# Mutating a nanobody against a tripartite tricarboxylate transporter substrate binding protein

Target, the substrate binding protein from Cupriavidus: MGYANNVTLAINKSTFRKLSYRPDNFVPVVLLFKVPNVIAVNNDLPVKTFAELLRYVNDHPGKVTFASPGQGTSGHLTGQLLADRARLTWMHVGYKGSPQAATDVMGGQVNVLIDNMPTILPLIKAGKLRALAVTSLNRSPMLPDLPTIAESGVPGFEGVAWGGLVAPGGTSSDTVARLNAAFNQSLANPALKAKFAALGAEAVGGTPQALSAFAARETVKWAEVVKQAGIEPQ

Starting nanobody (both chains are numbered sequentially): QVQLVETGGGLVQPGGSLRLSCTASGFTFSSKFMTWYRQAPGKQRELVAVIKRNGDYSNYTDSVRGRFTISRDNTKNMVYLQMNSLKPEDTAVYYCNVNNSDSWGQGTQVTVSS

Every structure and effect described here comes from prediction, not measurement.

## S31G, R53P and Y57N

Q: The binder's Ser31 grazes target Gln109, Arg53 forms a salt bridge with target Asp104, and Tyr57 lies against target Val93 and Gly94, hydrogen-bonding to the backbone of His92 and Gly94. Would you expect S31G, R53P and Y57N to loosen the hold?

A: Yes, the predicted hold loosens greatly, and the starting design remains the baseline. No reliable pose emerges. Losing the tyrosine's ring and reach may contribute.

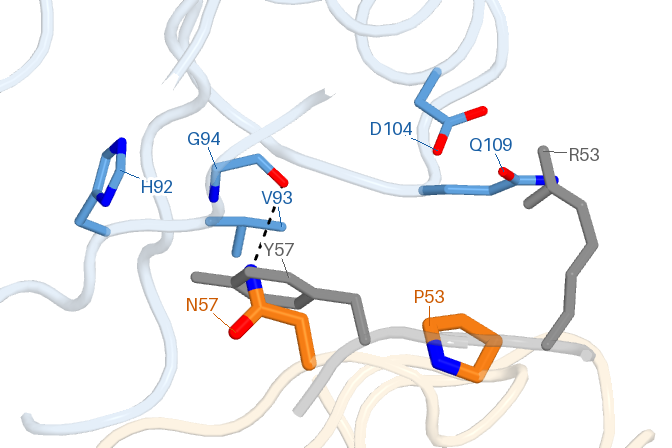
Y57N and R53P near target His92, Val93, Gly94 and Asp104, with old side chains gray, new ones orange and target residues blue. In every panel, a dashed line is a polar contact in that particular model; the text follows the consensus of the predictions, so the two can differ.

## K52G and N99R

Q: Binder Lys52 rests on target Val93 and Tyr95 and bonds to Gly94's backbone, while Asn99 brushes target Gly108 and Gln109. How do K52G and N99R change binding?

A: They erode predicted binding severely, so the baseline stands. The binder's placement becomes uncertain. Glycine may leave Val93 and Tyr95 uncovered, or arginine may be too bulky.

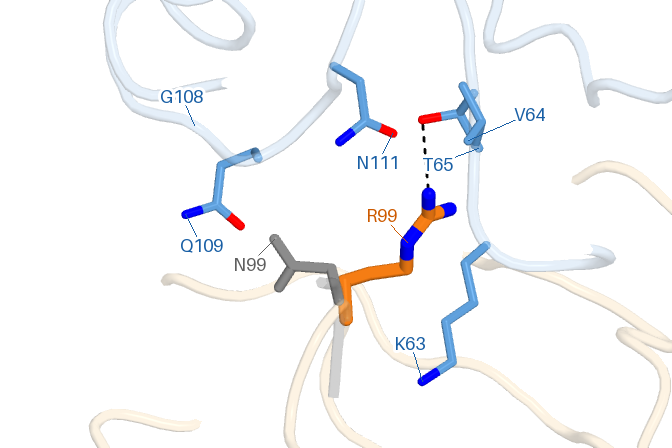
N99R near target Gly108, Gln109 and Asn111.

## F33P and Y57N

Q: Binder Phe33 contacts target Gln109 and Val110, with a backbone hydrogen bond to Gln109; Tyr57 lies along the target's His92–Gly94 strand. With only F33P and Y57N, would binding remain the same?

A: No, it is predicted to fall sharply, and neither mutation is kept. No dependable complex appears. Proline lacks an amide hydrogen and could disrupt the backbone bond, though Y57N shares suspicion.

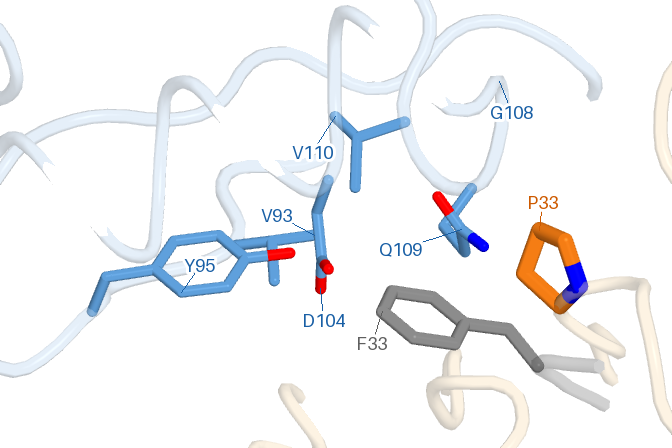
F33P near target Val93, Gln109 and Val110.

## F33R, R53H and N100G

Q: Binder Phe33 meets target Gln109 and Val110, Arg53 pairs with target Asp104, and Asn100 bonds to target Asn111 and Gly108's backbone. With F33R, R53H and N100G, does the binder become less sticky?

A: Yes, far less sticky in the prediction, leaving the baseline unchanged. The pose is unresolved. A charge at 33 may suit its partly nonpolar surroundings poorly, and glycine may make CDR3 too flexible.

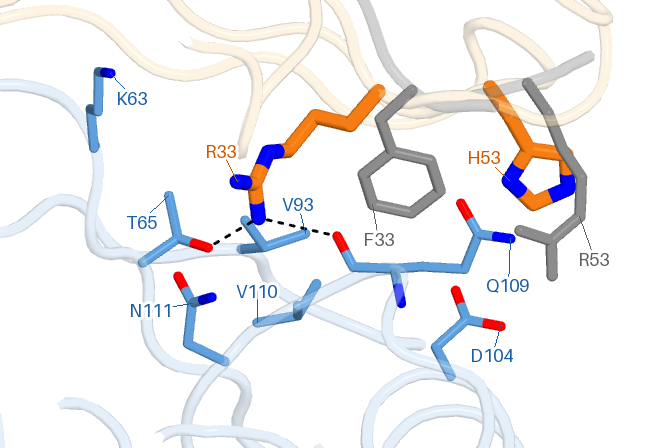
F33R and R53H near target Val93, Asp104, Gln109 and Val110.

## F33P, Y57N and D102N

Q: Binder Asp102 forms a salt bridge with target Lys63, while Phe33 and Tyr57 bond to target Gln109 and the His92 strand, respectively. Would you expect F33P, Y57N and D102N to loosen the hold?

A: Yes, the modelled hold is much looser, and the baseline stays. Docking is again uncertain. F33P with Y57N already does this, so the salt bridge's worth remains unknown.

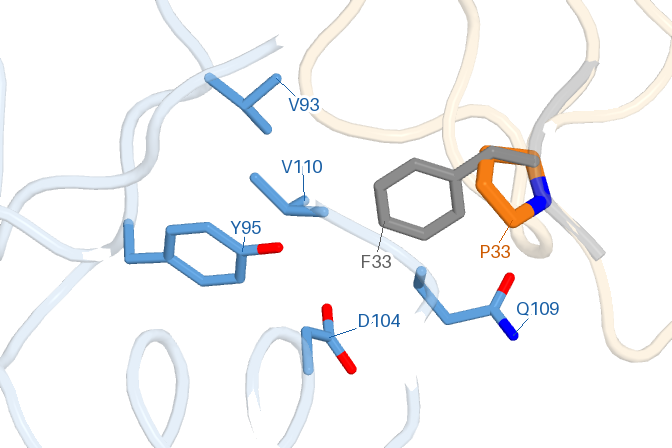
F33P near target Gln109 and Val110, with the mutant laid onto the baseline's pose.

## K52R and Y57W

Q: Binder Lys52 and Tyr57 both touch target Val93 and bond to Gly94's backbone. Briefly, what do K52R and Y57W do to binding?

A: They weaken predicted binding greatly and are dropped. No trustworthy pose results. Charge and aromatic character survive, but larger side chains may fit the strand badly, and tryptophan lacks tyrosine's hydroxyl.

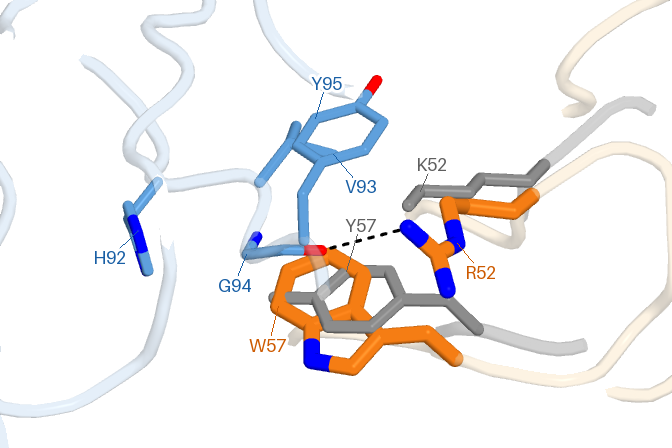
Y57W and K52R beside target His92 through Tyr95.

## F33Y and N59D

Q: Binder Phe33 sits against target Gln109 and Val110; Asn59 touches target Met91 and bonds to His92's backbone. If F33Y and N59D were the only differences, would binding remain the same?

A: No, computed binding drops steeply, so the baseline holds. The complex is poorly defined. Aspartate cannot donate a hydrogen bond as asparagine can, and tyrosine's hydroxyl may be hard to accommodate.

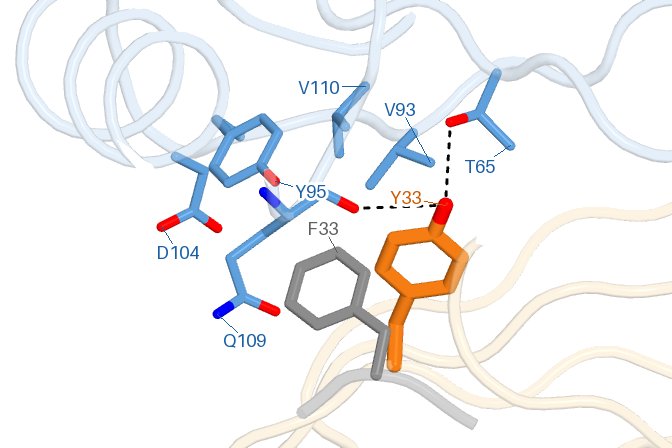
F33Y near target Thr65, Val93, Gln109 and Val110.

## S31R, F33Y and R53I

Q: Binder Ser31 and Phe33 flank target Gln109, and Arg53 pairs with target Asp104. Can you tell whether S31R, F33Y and R53I make the binder less sticky?

A: They make it much less sticky in the model, and none is kept. Its position is unreliable. F33Y recurs, which is suggestive, but it is never tested alone.

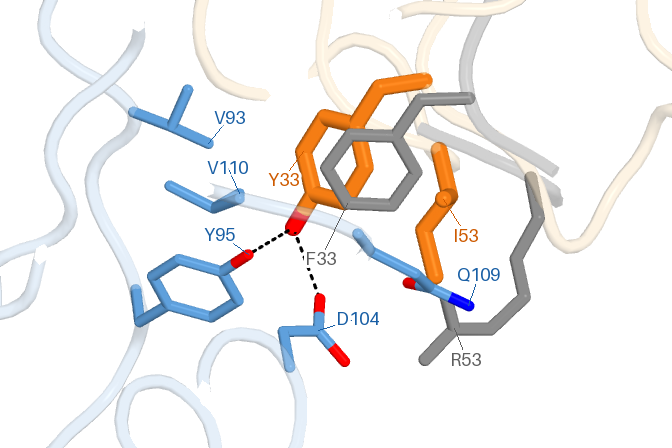
F33Y and R53I near target Asp104, Gln109 and Val110.

## K32S, N99P and N100P

Q: Binder Lys32 and Asn99 lightly touch target Gln109, while Asn100 bonds to target Gly108 and Asn111. Would you expect K32S, N99P and N100P to loosen the hold?

A: No, the predicted hold tightens, and this mutant becomes the baseline. Ser32 still grazes Gln109. Pro100 only brushes Gly108, but Pro99 makes a backbone hydrogen bond to Gln109. Binder Leu47 gains a backbone-to-backbone bond with target Gly62, and Phe33 reaches target Asp104. The prolines may stiffen CDR3 in a useful shape.

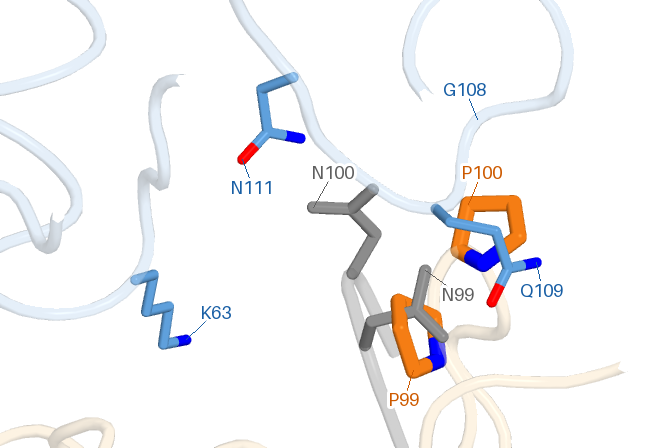
N99P and N100P near target Gly108, Gln109 and Asn111.

## F33I and R53G

Q: Binder Phe33 now contacts target Asp104, Gln109 and Val110, and Arg53 retains its salt bridge to Asp104. How do F33I and R53G change binding?

A: They boost predicted binding, giving a new baseline. Ile33 keeps the contact and backbone bond with Gln109, while Gly53 has no stable partner. Binder Asp56 gains a salt bridge to target Lys96 and Val50 reaches target Val93, although Tyr57 loses its bond to Gly94. Smaller residues may let CDR2 settle differently; the Asp104 bridge appears dispensable.

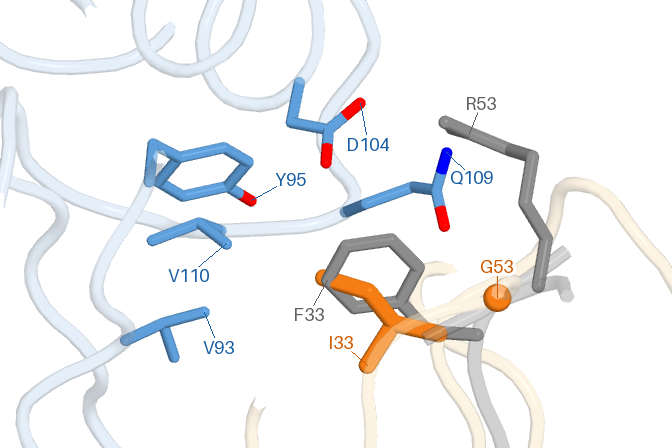
F33I and R53G near target Val93, Asp104 and Gln109.

## I33P and K52G

Q: Binder Ile33 holds target Gln109, and Lys52 spans target Val93 to Tyr95. With only I33P and K52G, would binding remain the same?

A: No, it is predicted to decrease greatly, and the baseline stays. No convincing pose remains. Both mutations appear in earlier weak mutants, plausibly disturbing the backbone bond and removing packing, respectively.

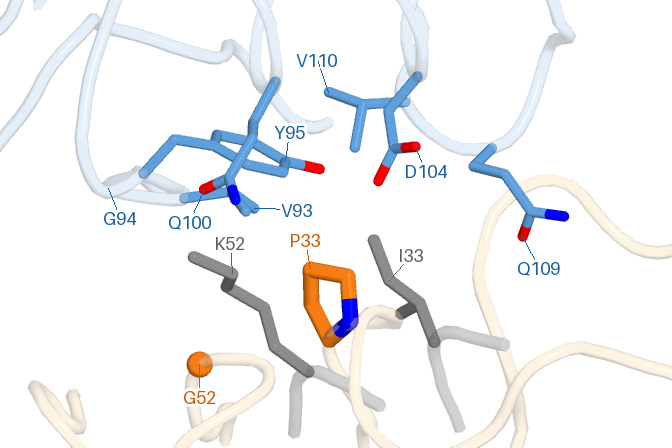
I33P and K52G near target Val93, Tyr95 and Gln109.

## N59K and P100Q

Q: Binder Asn59 meets target Met91 and His92's backbone, and Pro100 rests on target Gly108. With N59K and P100Q, does the binder become less sticky?

A: Yes, far less by prediction, so both are discarded. The arrangement becomes doubtful. Lysine may be too long for asparagine's backbone bond, and glutamine may relax CDR3.

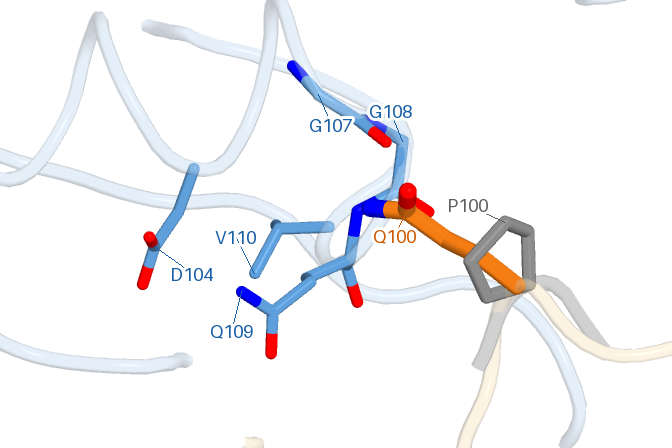
P100Q near target Gly107, Gly108 and Gln109, with the mutant laid onto the baseline's pose.

## I33L and K52L

Q: Binder Ile33 contacts target Gln109; Lys52 covers target Val93 and Tyr95 and bonds to Gly94's backbone. Would you expect I33L and K52L to loosen the hold?

A: No, the modelled hold tightens, and this becomes the baseline. Leu33 keeps the backbone bond to Gln109 and reaches Val93. Leu52 covers Val93 and Tyr95 without the Gly94 bond. Binder Gln44 bonds to target Lys63 and Pro99's backbone bond to Gln109 shows again, while Val50 leaves Val93. Two leucines probably suit this hydrophobic patch.

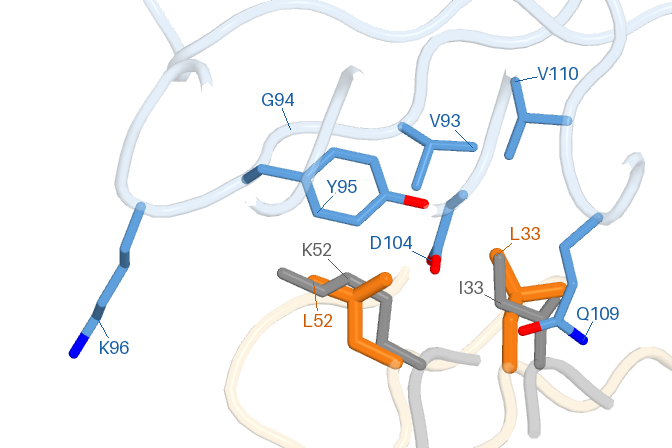
I33L and K52L near target Val93, Tyr95 and Gln109.

## S31I, L33P and P99E

Q: Binder Ser31 skims target Gln109, Leu33 and Pro99 bond to it through their backbones, and Leu33 also touches target Val93. What do S31I, L33P and P99E do to binding?

A: They erode predicted binding heavily, and the baseline stands. The model cannot place the binder reliably. Both backbone bonds to Gln109 may be compromised.

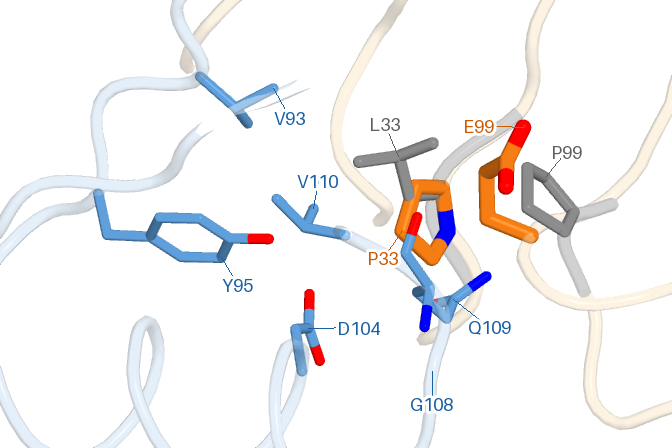
P99E and L33P near target Val93 and Gln109, with the mutant laid onto the baseline's pose.

## S31H, D56E and P100M

Q: Binder Ser31 grazes target Gln109, Asp56 forms a salt bridge with target Lys96, and Pro100 lies on target Gly108. With S31H, D56E and P100M, would binding remain the same?

A: No, computed binding falls greatly, so the baseline is retained. His31 and Met100 make similar contacts, but Glu56 touches Lys96 without the salt bridge. The Gln44–Lys63 and Pro99–Gln109 bonds also vanish. Glutamate's extra length may misplace the charge, and methionine may free the loop.

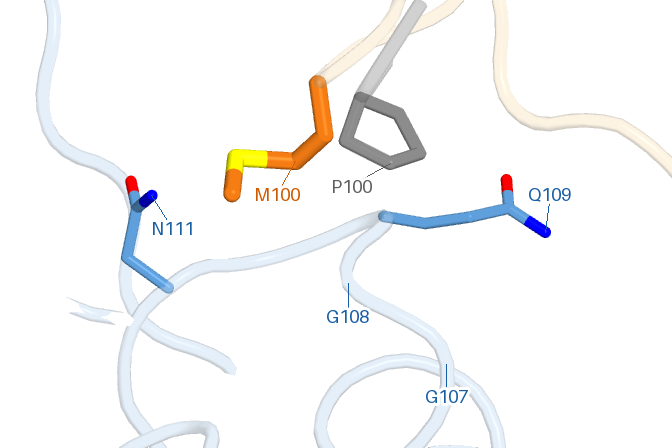
P100M near target Gly107, Gly108 and Gln109.

## What the target wants

The best design carries K32S, F33L, K52L, R53G, N99P and N100P. Its predicted binding far exceeds the starting design's, with a confidently modelled interface.

Final sequence: QVQLVETGGGLVQPGGSLRLSCTASGFTFSSSLMTWYRQAPGKQRELVAVILGNGDYSNYTDSVRGRFTISRDNTKNMVYLQMNSLKPEDTAVYYCNVPPSDSWGQGTQVTVSS

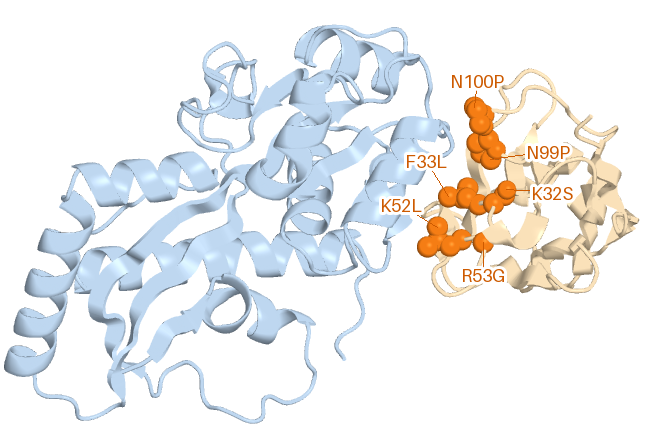
The final complex, with the target pale blue, the binder pale orange and side chains that differ from the start as orange spheres.

The predictions favor hydrophobic side chains, here leucines, at binder positions 33 and 52, covering target Val93 and Tyr95. They favor keeping binder Tyr57 and Asn59 bonded to the target's His92 backbone, with Leu47 and Val50 against target Met91.

Around that core, they favor backbone bonds from binder 33 and 99 to target Gln109, prolines at 99 and 100, and room-making glycine at 53. Binder Asp56 supplies a short acid for target Lys96, while framework Gln44 and Leu47 bond to target Lys63 and Gly62.

They disfavor mutants with proline, arginine or tyrosine at 33, glycine or arginine at 52, replacements of Tyr57 or Asn59, or loss of either CDR3 proline. Every mutant combines mutations, so each single-position preference remains an inference.